Antibody mutations against a CARD domain-containing protein

The target is a CARD domain-containing protein from Euacanthomorphacea.

Target sequence: TAQEKLFQVRSSFVDKVSDPVLNKLLDELLHCGVLTDSENEVLRAKPRADKARELIDTVRKKGVDASTELIKVLKANDPYCCRELGLC

Starting antibody Fv, numbered sequentially along each chain: VH: EVQLVESGGGLVQPGGSLRLSCAASGYLDSDYWYNWVRQAPGKGLEWVGMIMPKFNNIRYNQKFKDRFTISVDKSKNTLYLQMNSLRAEDTAVYYCARALGRRSYSVIGYWGQGTLVTVSS VL: DIQMTQSPSSLSASVGDRVTITCRASKTISNGLAWYQQKPGKAPKLLIYSASTLQSGVPSRFSGSGSGTDFTLTISSLQPEDFATYYCQQGYDTSLTFGQGTKVEIK

The two are predicted to dock like this:
């Protein structure tokens, strides 16, 4: 499942995803409704590695549909990272 | 093509409650944001709130958050607006509306015909 | 909340006139602005989104411009069917807001 895939790549995601890409992911996940305003504000304020870690954990714990959306948005914004993580 | 049909409007006394329904023809595509917007007689448009059914993410105009509740029953392809503690100033036509684009809330693309709520002693 | 202020509140114009309606946001909304047309007894109809993109089926006499805080809807040659009330709406914030409306009446 998408949430299992995210769990498996968690460490690599935290290591590899850039801050600019993370901010784009936050915008898109807010726009589509995966993230609430509160979650987005908290995450955006964090340093890169903490932001990445908490983003993937927040989305993964919301289930399969939310996890699928993160992978989709990542593919759209950083397809090389998506492929390198094995998510695409 | 999306068609939205509101129902449940009517006359209610101050302090009363009313539940509005919005039926989506065919099916309710859960990948869109759906809005409630109201318009008092002779006045402008006022956004009440929105829901993304796929993630059950609900946002409210802060003015209404304590009295109004938005919900969805996906099995019935129906959105609801529960209005409590109604006041005369809540008298309005209430529109149900779907966002223009999938997974984007910024633009309202399609509107129902509206249902009139009258709050009067 | 982001306040949207339309100007003018109403105007009278003749068929063939060029009509300009402005909308000002209380803070920058980039290009996150939509325009709607509403005729009496009817639901609003989307005209323009993203400040300047015409919705499918909207006549080319309608155009939108602006970015940031100041936006304009222009009708280049007013037609009889364009007498209506026009609303701007920001979609930049997660709490949507509308302008108060501009009524365009026949002179």
């Amino acid at each position: 499942t998408a949430q299992e895939k995210l769990f498996q790549v968690r460490s690599s995601f935290v290591d590899k995803v850039s801050d600019p890409v993370l901010n784009k992911l936050l915008d898109e996940l807010l726009h589509c409704g995966v993230l609430t305003d509160s979650e987005n504000e908290v995450l955006r304020a964090k340093p890169r590695a903490d932001k990445a870690r908490e983003l993937i954990d927040t989305v993964r714990k919301k289930g399969v549909d939310a996890s699928t959306e993160l992978i989709k948005v990542l593919k759209a914004n950083d397809p090389y990272c998506c492929r390198e993580l094995g998510l695409c | 093509e999306v068609q939205l049909v509101e129902s449940g409007g009517g006359l209610v006394q101050p302090g009363g409650s009313l539940r509005l329904s919005c039926a989506a023809s065919g099916y309710l595509d859960s990948d869109y944001w759906y809005n409630w917007v109201r318009q008092a007689p002779g006045k402008g448009l006022e956004w009440v709130g929105m829901i993304m059914p796929k993630f059950n993410n609900i946002r409210y105009n802060q003015k209404f958050k304590d009295r109004f509740t938005i919900s969805v029953d996906k099995s019935k392809n129906t959105l609801y607006l529960q209005m409590n503690s109604l006041r005369a100033e809540d008298t309005a036509v209430y529109y149900c509306a779907r966002a223009l684009g999938r997974r984007s809330y910024s633009v309202i693309g399609y509107w129902g015909q509206g249902t009139l709520v009258t709050v009067s002693s | 909340d982001i306040q949207m202020t339309q100007s003018p509140s109403s105007l009278s114009a003749s068929v063939g006139d060029r009509v300009t309606i402005t909308c000002r946001a209380s803070k920058t909304i980039s290009n996150g602005l939509a325009w709607y047309q509403q005729k009496p007894g009817k639901a609003p109809k989307l005209l323009i989104y993203s400040a300047s993109t015409l919705q499918s089926g909207v006549p080319s006499r309608f155009s939108g411009s602006g970015s940031g805080t100041d936006f304009t809807l222009t009708i280049s040659s007013l037609q009889p069917e364009d007498f209506a009330t026009y609303y701007c709406q920001q979609g930049y914030d997660t709490s949507l807001t509308f302008g108060q409306g501009t009524k365009v009446e026949i002179k």

All structures and binding outcomes here were computed, and none was tested by experiment.

1. The first design changed heavy tyrosine 105 to histidine in CDR-H3, where the tyrosine rested against target His31. Predicted affinity was lower than for the starting antibody, which remained the running best. The variant could not be placed reliably on the target. A smaller, more polar ring may have covered His31 less well.

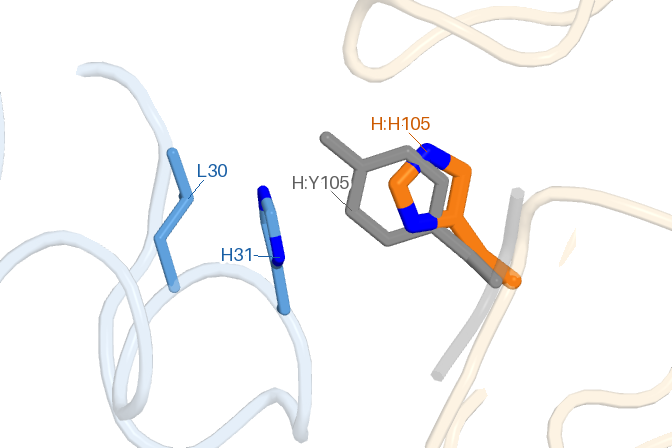
Heavy tyrosine 105 to histidine near target Leu30 and His31, with the old side chain gray, the new one orange and target residues blue. In every panel, a dashed line is a polar contact in that particular model; the text goes by what most predictions agree on, which may be fewer bonds.

2. In CDR-H2, the mutation heavy lysine 54 to proline replaced a side chain lying against target Asp65. This lowered predicted affinity, and the lysine stayed. No dependable binding geometry emerged. Proline removes a positive charge beside an acidic residue and restricts the backbone, and either effect could have contributed.

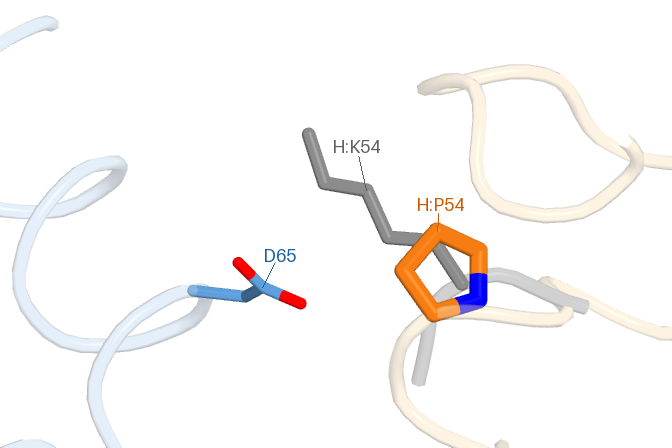
Heavy lysine 54 to proline, beside target Asp65.

3. Next came heavy leucine 100 to lysine, at a CDR-H3 position without lasting target contact. Predicted affinity was higher, and this design became the running best. The lysine made no consistent contact either, so direct interactions did not explain the gain.

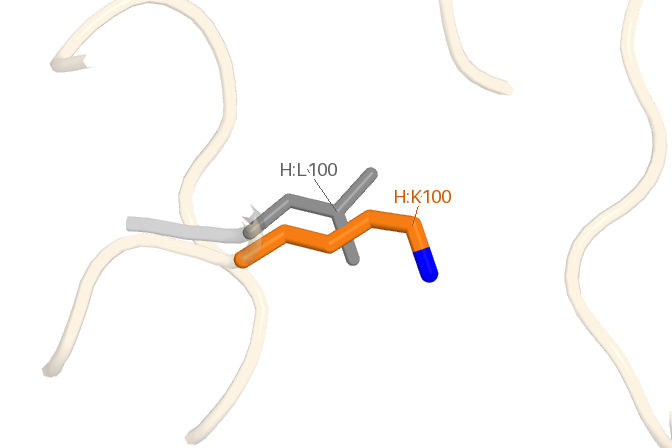
Heavy leucine 100 to lysine, with no target residue near enough to show.

4. The mutation heavy methionine 52 to tryptophan altered a CDR-H2 residue that touched target Cys32 in the running best. Predicted affinity was much lower, so methionine was kept. The variant's placement was uncertain, but a rigid double ring may have been too bulky for space that suited a flexible chain.

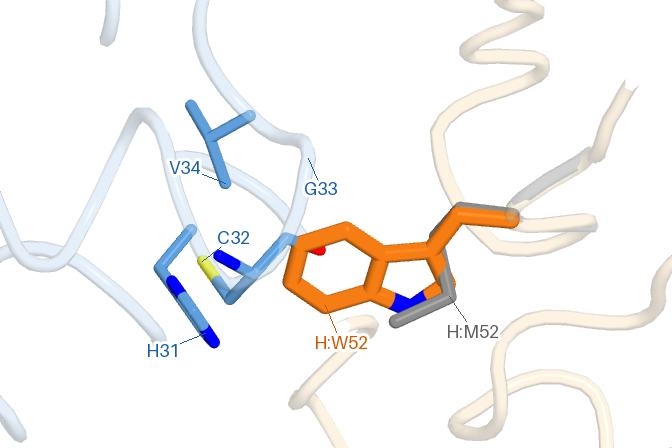
Heavy methionine 52 to tryptophan, overlaid on the earlier pose with target His31, Cys32, Gly33 and Val34.

5. This design changed heavy asparagine 57 to leucine in CDR-H2. The asparagine lay against target Gly33 and hydrogen-bonded to the loop backbone at Gly33 and Leu35. The result was a much lower predicted affinity, and the mutation was dropped. No trustworthy complex was obtained. Leucine is similar in size, but its side chain cannot hydrogen-bond, which probably left the target's backbone groups without partners.

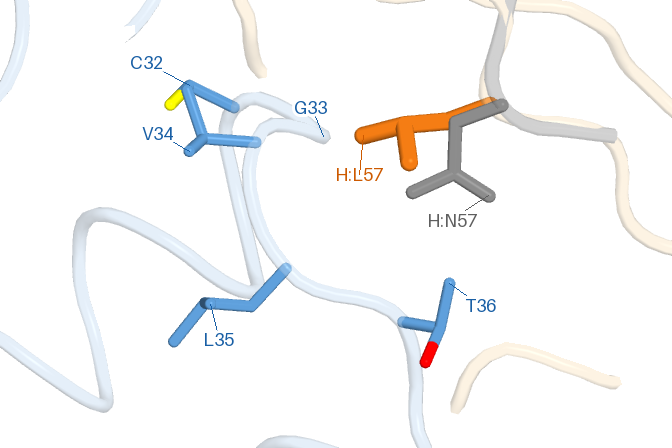
Heavy asparagine 57 to leucine, overlaid on the earlier pose beside target Cys32 through Thr36.

6. Also in CDR-H2, heavy phenylalanine 55 to leucine replaced a ring that spanned target Cys32, Gly33, Val34, Asp65, Ala66 and Glu69. Predicted affinity fell far below that of the running best, which was retained. The model found no convincing way to seat the variant. Leucine is also hydrophobic, but probably lacked the broad face needed to cover both loop and helix.

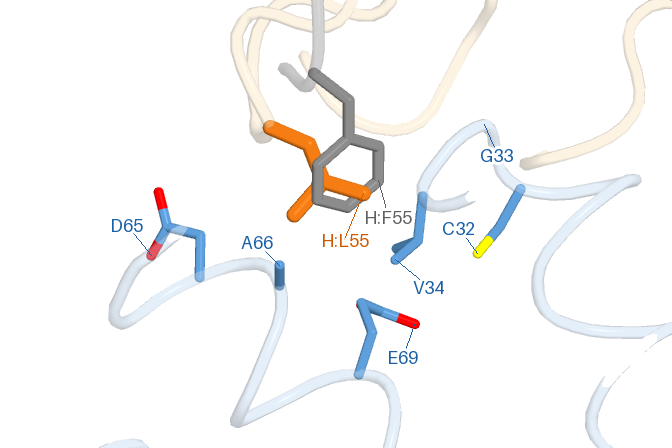
Heavy phenylalanine 55 to leucine, with target Cys32 through Val34, Asp65, Ala66 and Glu69.

7. The next mutation was heavy arginine 103 to leucine in CDR-H3. The arginine touched target Cys32 and formed a salt bridge with Glu69, but also sat near the like charge of Lys72. Predicted affinity was essentially unchanged, and the running best stood. Leucine only grazed target His31, and heavy Phe55 lost contact with Cys32. Relief from repulsion may have offset the lost interactions.

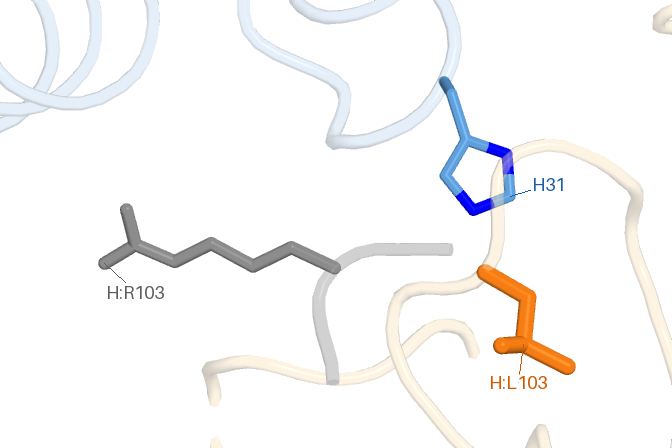
Heavy arginine 103 to leucine near target His31, with the old binder overlaid on the new pose.

8. The mutation heavy phenylalanine 55 to alanine cut the ring covering target Cys32 through Val34, Asp65, Ala66 and Glu69 down to a methyl group. Predicted affinity was far lower, and phenylalanine stayed. As with leucine, the complex could not be modelled with confidence. Together, the two variants suggested that this patch needed a large, flat side chain.

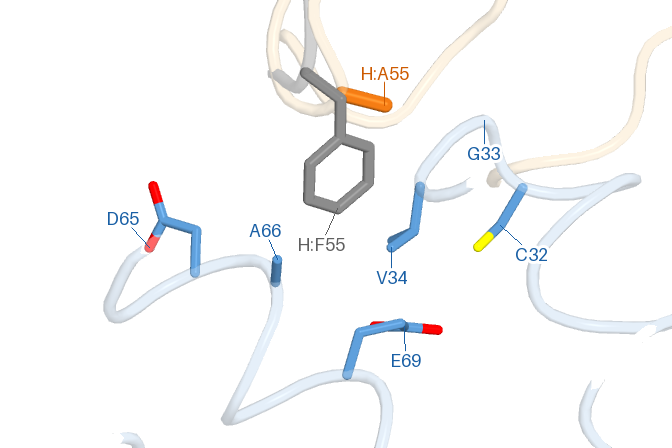
Heavy phenylalanine 55 to alanine, overlaid on the earlier pose with target Cys32 through Val34, Asp65, Ala66 and Glu69.

9. Another design changed heavy arginine 103 to methionine, again replacing the residue that touched target Cys32 and paired with Glu69 near Lys72. Predicted affinity was much higher, making this the running best. Methionine lay against Cys32, while heavy Met52 lost its contact there. Removing the charge was not enough to explain the gain, since leucine had done that too. The unbranched methionine probably fitted against Cys32 in a way that leucine could not.

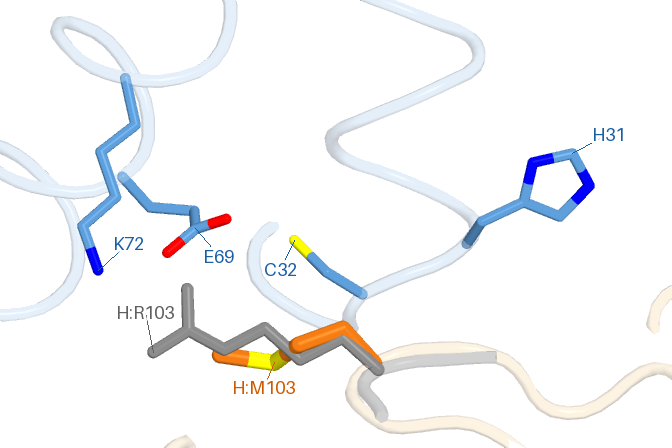
Heavy arginine 103 to methionine, with target His31, Cys32, Glu69 and Lys72.

10. The mutation heavy methionine 103 to tyrosine put an aromatic ring in place of that contact with target Cys32. Predicted affinity came out much lower, and methionine was retained. Tyrosine still touched Cys32 but gained no other partner. Heavy Arg59 traded its hydrogen bond to the target Leu30 backbone for a salt bridge with Asp37, suggesting that accommodating the ring in this loop disturbed the wider interface.

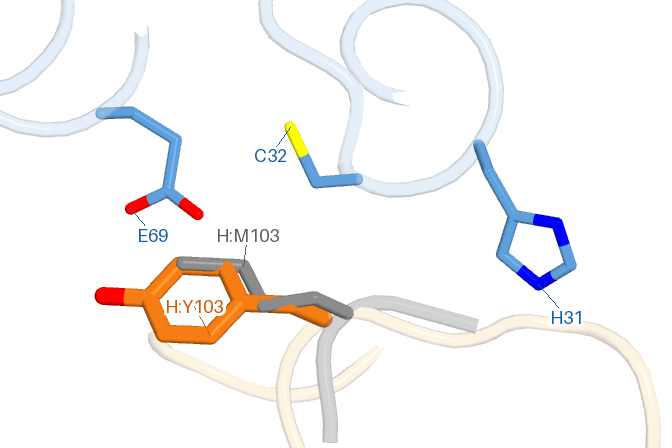
Heavy methionine 103 to tyrosine, with target His31, Cys32 and Glu69.

11. This design combined heavy glycine 101 to methionine with heavy methionine 103 to tyrosine. The glycine had no regular target contact, and the methionine touched target Cys32. Predicted affinity was higher, and the double mutant became the running best. Heavy Tyr103 now lay against target Glu28, Cys32 and Val73 and hydrogen-bonded to Glu69. Heavy Arg102 gained a backbone-to-backbone hydrogen bond with target Cys32 and a salt bridge with Glu69, although it came close to the positive Lys72. Heavy Asn57 lost its packing on target Gly33, and heavy Arg59 lost a bond to the Leu35 backbone. Heavy Met101 made no lasting contact, yet it was the only difference from design 10. Replacing the flexible glycine may have reshaped CDR-H3 to suit the tyrosine, though that mutation was never tried alone.

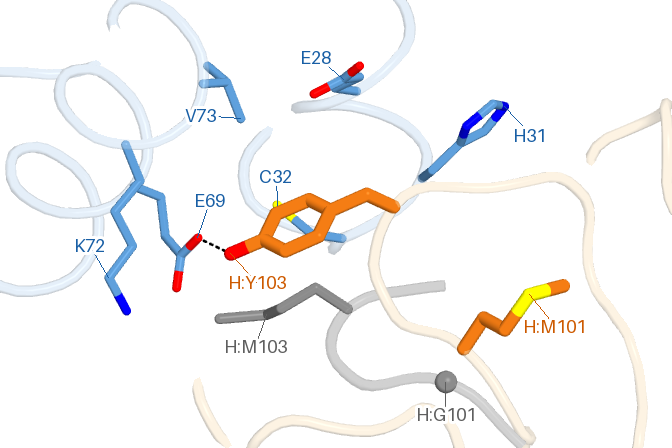
Heavy glycine 101 to methionine and methionine 103 to tyrosine, with the old binder overlaid on the new pose beside target Glu28, His31, Cys32, Glu69, Lys72 and Val73.

12. In CDR-L3, light threonine 94 to glycine removed a side chain at a position that touched target Leu30 and Asp37 and hydrogen-bonded to Asp37. A much lower predicted affinity left the running best in place. The variant had no reliable position on the target. Threonine's methyl and hydroxyl groups probably suited this mixed nonpolar and acidic patch, and glycine offered neither.

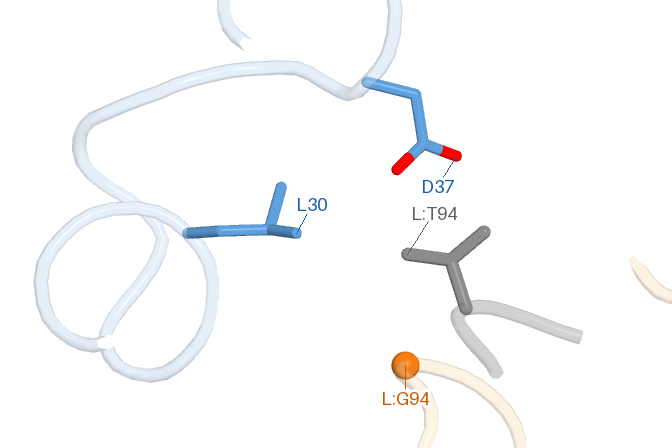
Light threonine 94 to glycine, with target Leu30 and Asp37.

13. The mutation heavy asparagine 57 to glycine removed the amide at the position bonded to the backbone of target Gly33 and Leu35. Predicted affinity was lower, so asparagine stayed. Glycine scarcely reached Gly33, and heavy Arg102 lost its interactions with target Cys32 and Glu69. Heavy Trp33 and Phe55 gained contact with target Cys32, and heavy Arg59 bonded to the Leu35 backbone, perhaps compensating in part. Like the leucine variant, this pointed to the value of the amide.

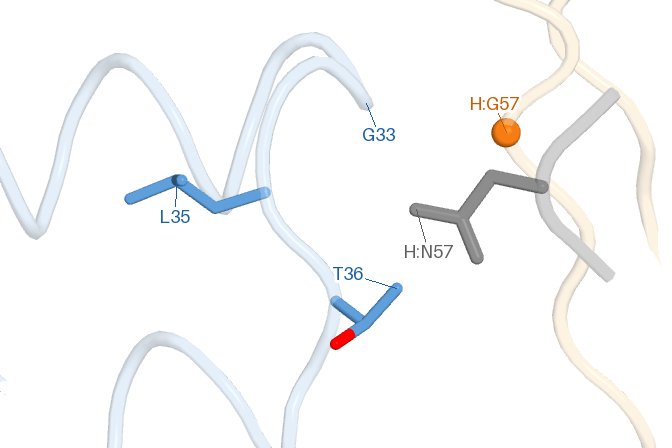
Heavy asparagine 57 to glycine, with target Gly33, Leu35 and Thr36.

14. This design changed heavy tyrosine 105 to arginine, replacing the ring against target His31. Predicted affinity was far lower, and tyrosine was kept. The arginine still touched His31 and bonded to the target Leu30 backbone, while heavy Lys54 and Arg59 formed salt bridges with target Asp65 and Asp37, respectively. However, heavy Arg59 lost its own bond to Leu30, and heavy Arg102 lost its bonds to target Cys32 and Glu69. The new charge pairs apparently did not make up for these losses and the missing ring.

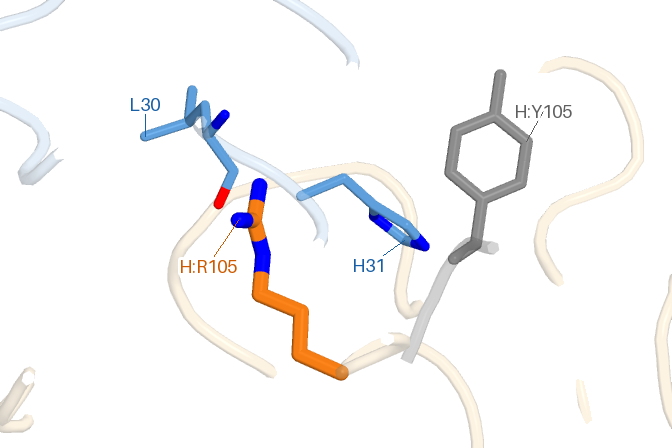
Heavy tyrosine 105 to arginine near target Leu30 and His31, with the old binder overlaid on the new pose.

15. In CDR-H2, heavy arginine 59 to leucine replaced a residue that hydrogen-bonded to the target Leu30 backbone. Predicted affinity was much lower, and the mutation was discarded. The resulting complex was too uncertain to interpret, but a short hydrophobic side chain could presumably neither reach nor bond to that backbone.

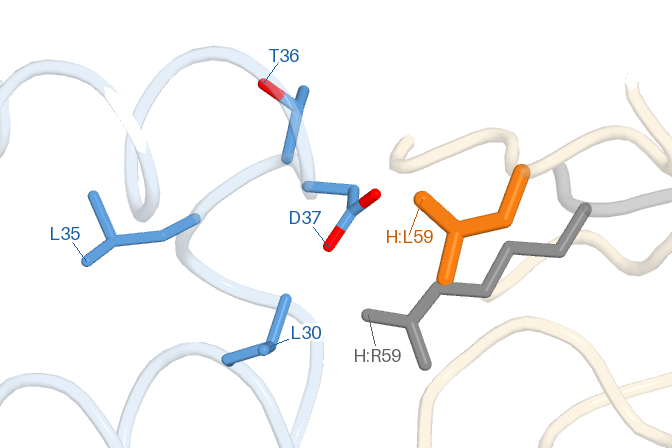
Heavy arginine 59 to leucine, with target Leu30, Leu35, Thr36 and Asp37.

Design 11 was the best overall, with a much higher predicted affinity than the starting antibody and an interface modelled with moderate confidence. It carried three heavy-chain mutations: leucine 100 to lysine, glycine 101 to methionine and arginine 103 to tyrosine.

Final sequence: VH: EVQLVESGGGLVQPGGSLRLSCAASGYLDSDYWYNWVRQAPGKGLEWVGMIMPKFNNIRYNQKFKDRFTISVDKSKNTLYLQMNSLRAEDTAVYYCARAKMRYSYSVIGYWGQGTLVTVSS VL: DIQMTQSPSSLSASVGDRVTITCRASKTISNGLAWYQQKPGKAPKLLIYSASTLQSGVPSRFSGSGSGTDFTLTISSLQPEDFATYYCQQGYDTSLTFGQGTKVEIK

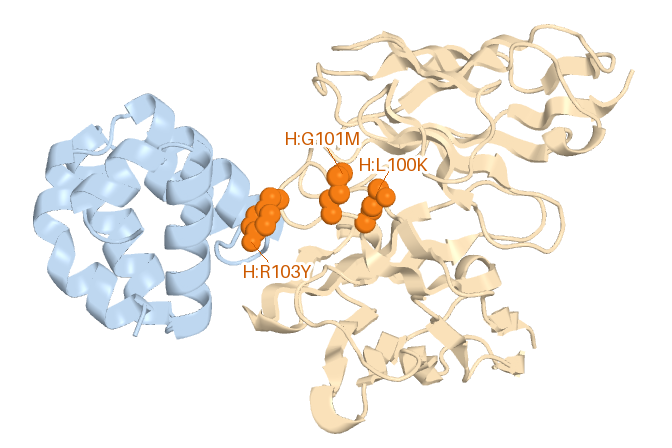
The final complex, with the target pale blue, the binder pale orange and side chains that differ from the start as orange spheres.

The predictions favored a binder that hydrogen-bonded to the target backbone from Leu30 to Leu35, using heavy Arg59, Asn57, Trp33 and the backbone of Arg102, although the last two positions were never mutated. They also favored large aromatic rings: heavy Phe55 across target Gly33, Val34 and the neighboring helix, and heavy Tyr105 against target His31. Light Thr94 supplied a small polar side chain for target Asp37, and heavy Lys54 was preferred to proline beside target Asp65.

Near target Cys32, the predictions favored methionine at heavy position 103, or tyrosine when accompanied by heavy Met101. Heavy Lys100 helped without a direct contact. The changes to avoid were shrinking the aromatic contacts, replacing hydrogen-bonding side chains with leucine or glycine, and putting tryptophan at heavy position 52. Extra salt bridges were no guarantee of higher predicted affinity when backbone hydrogen bonds were lost with them.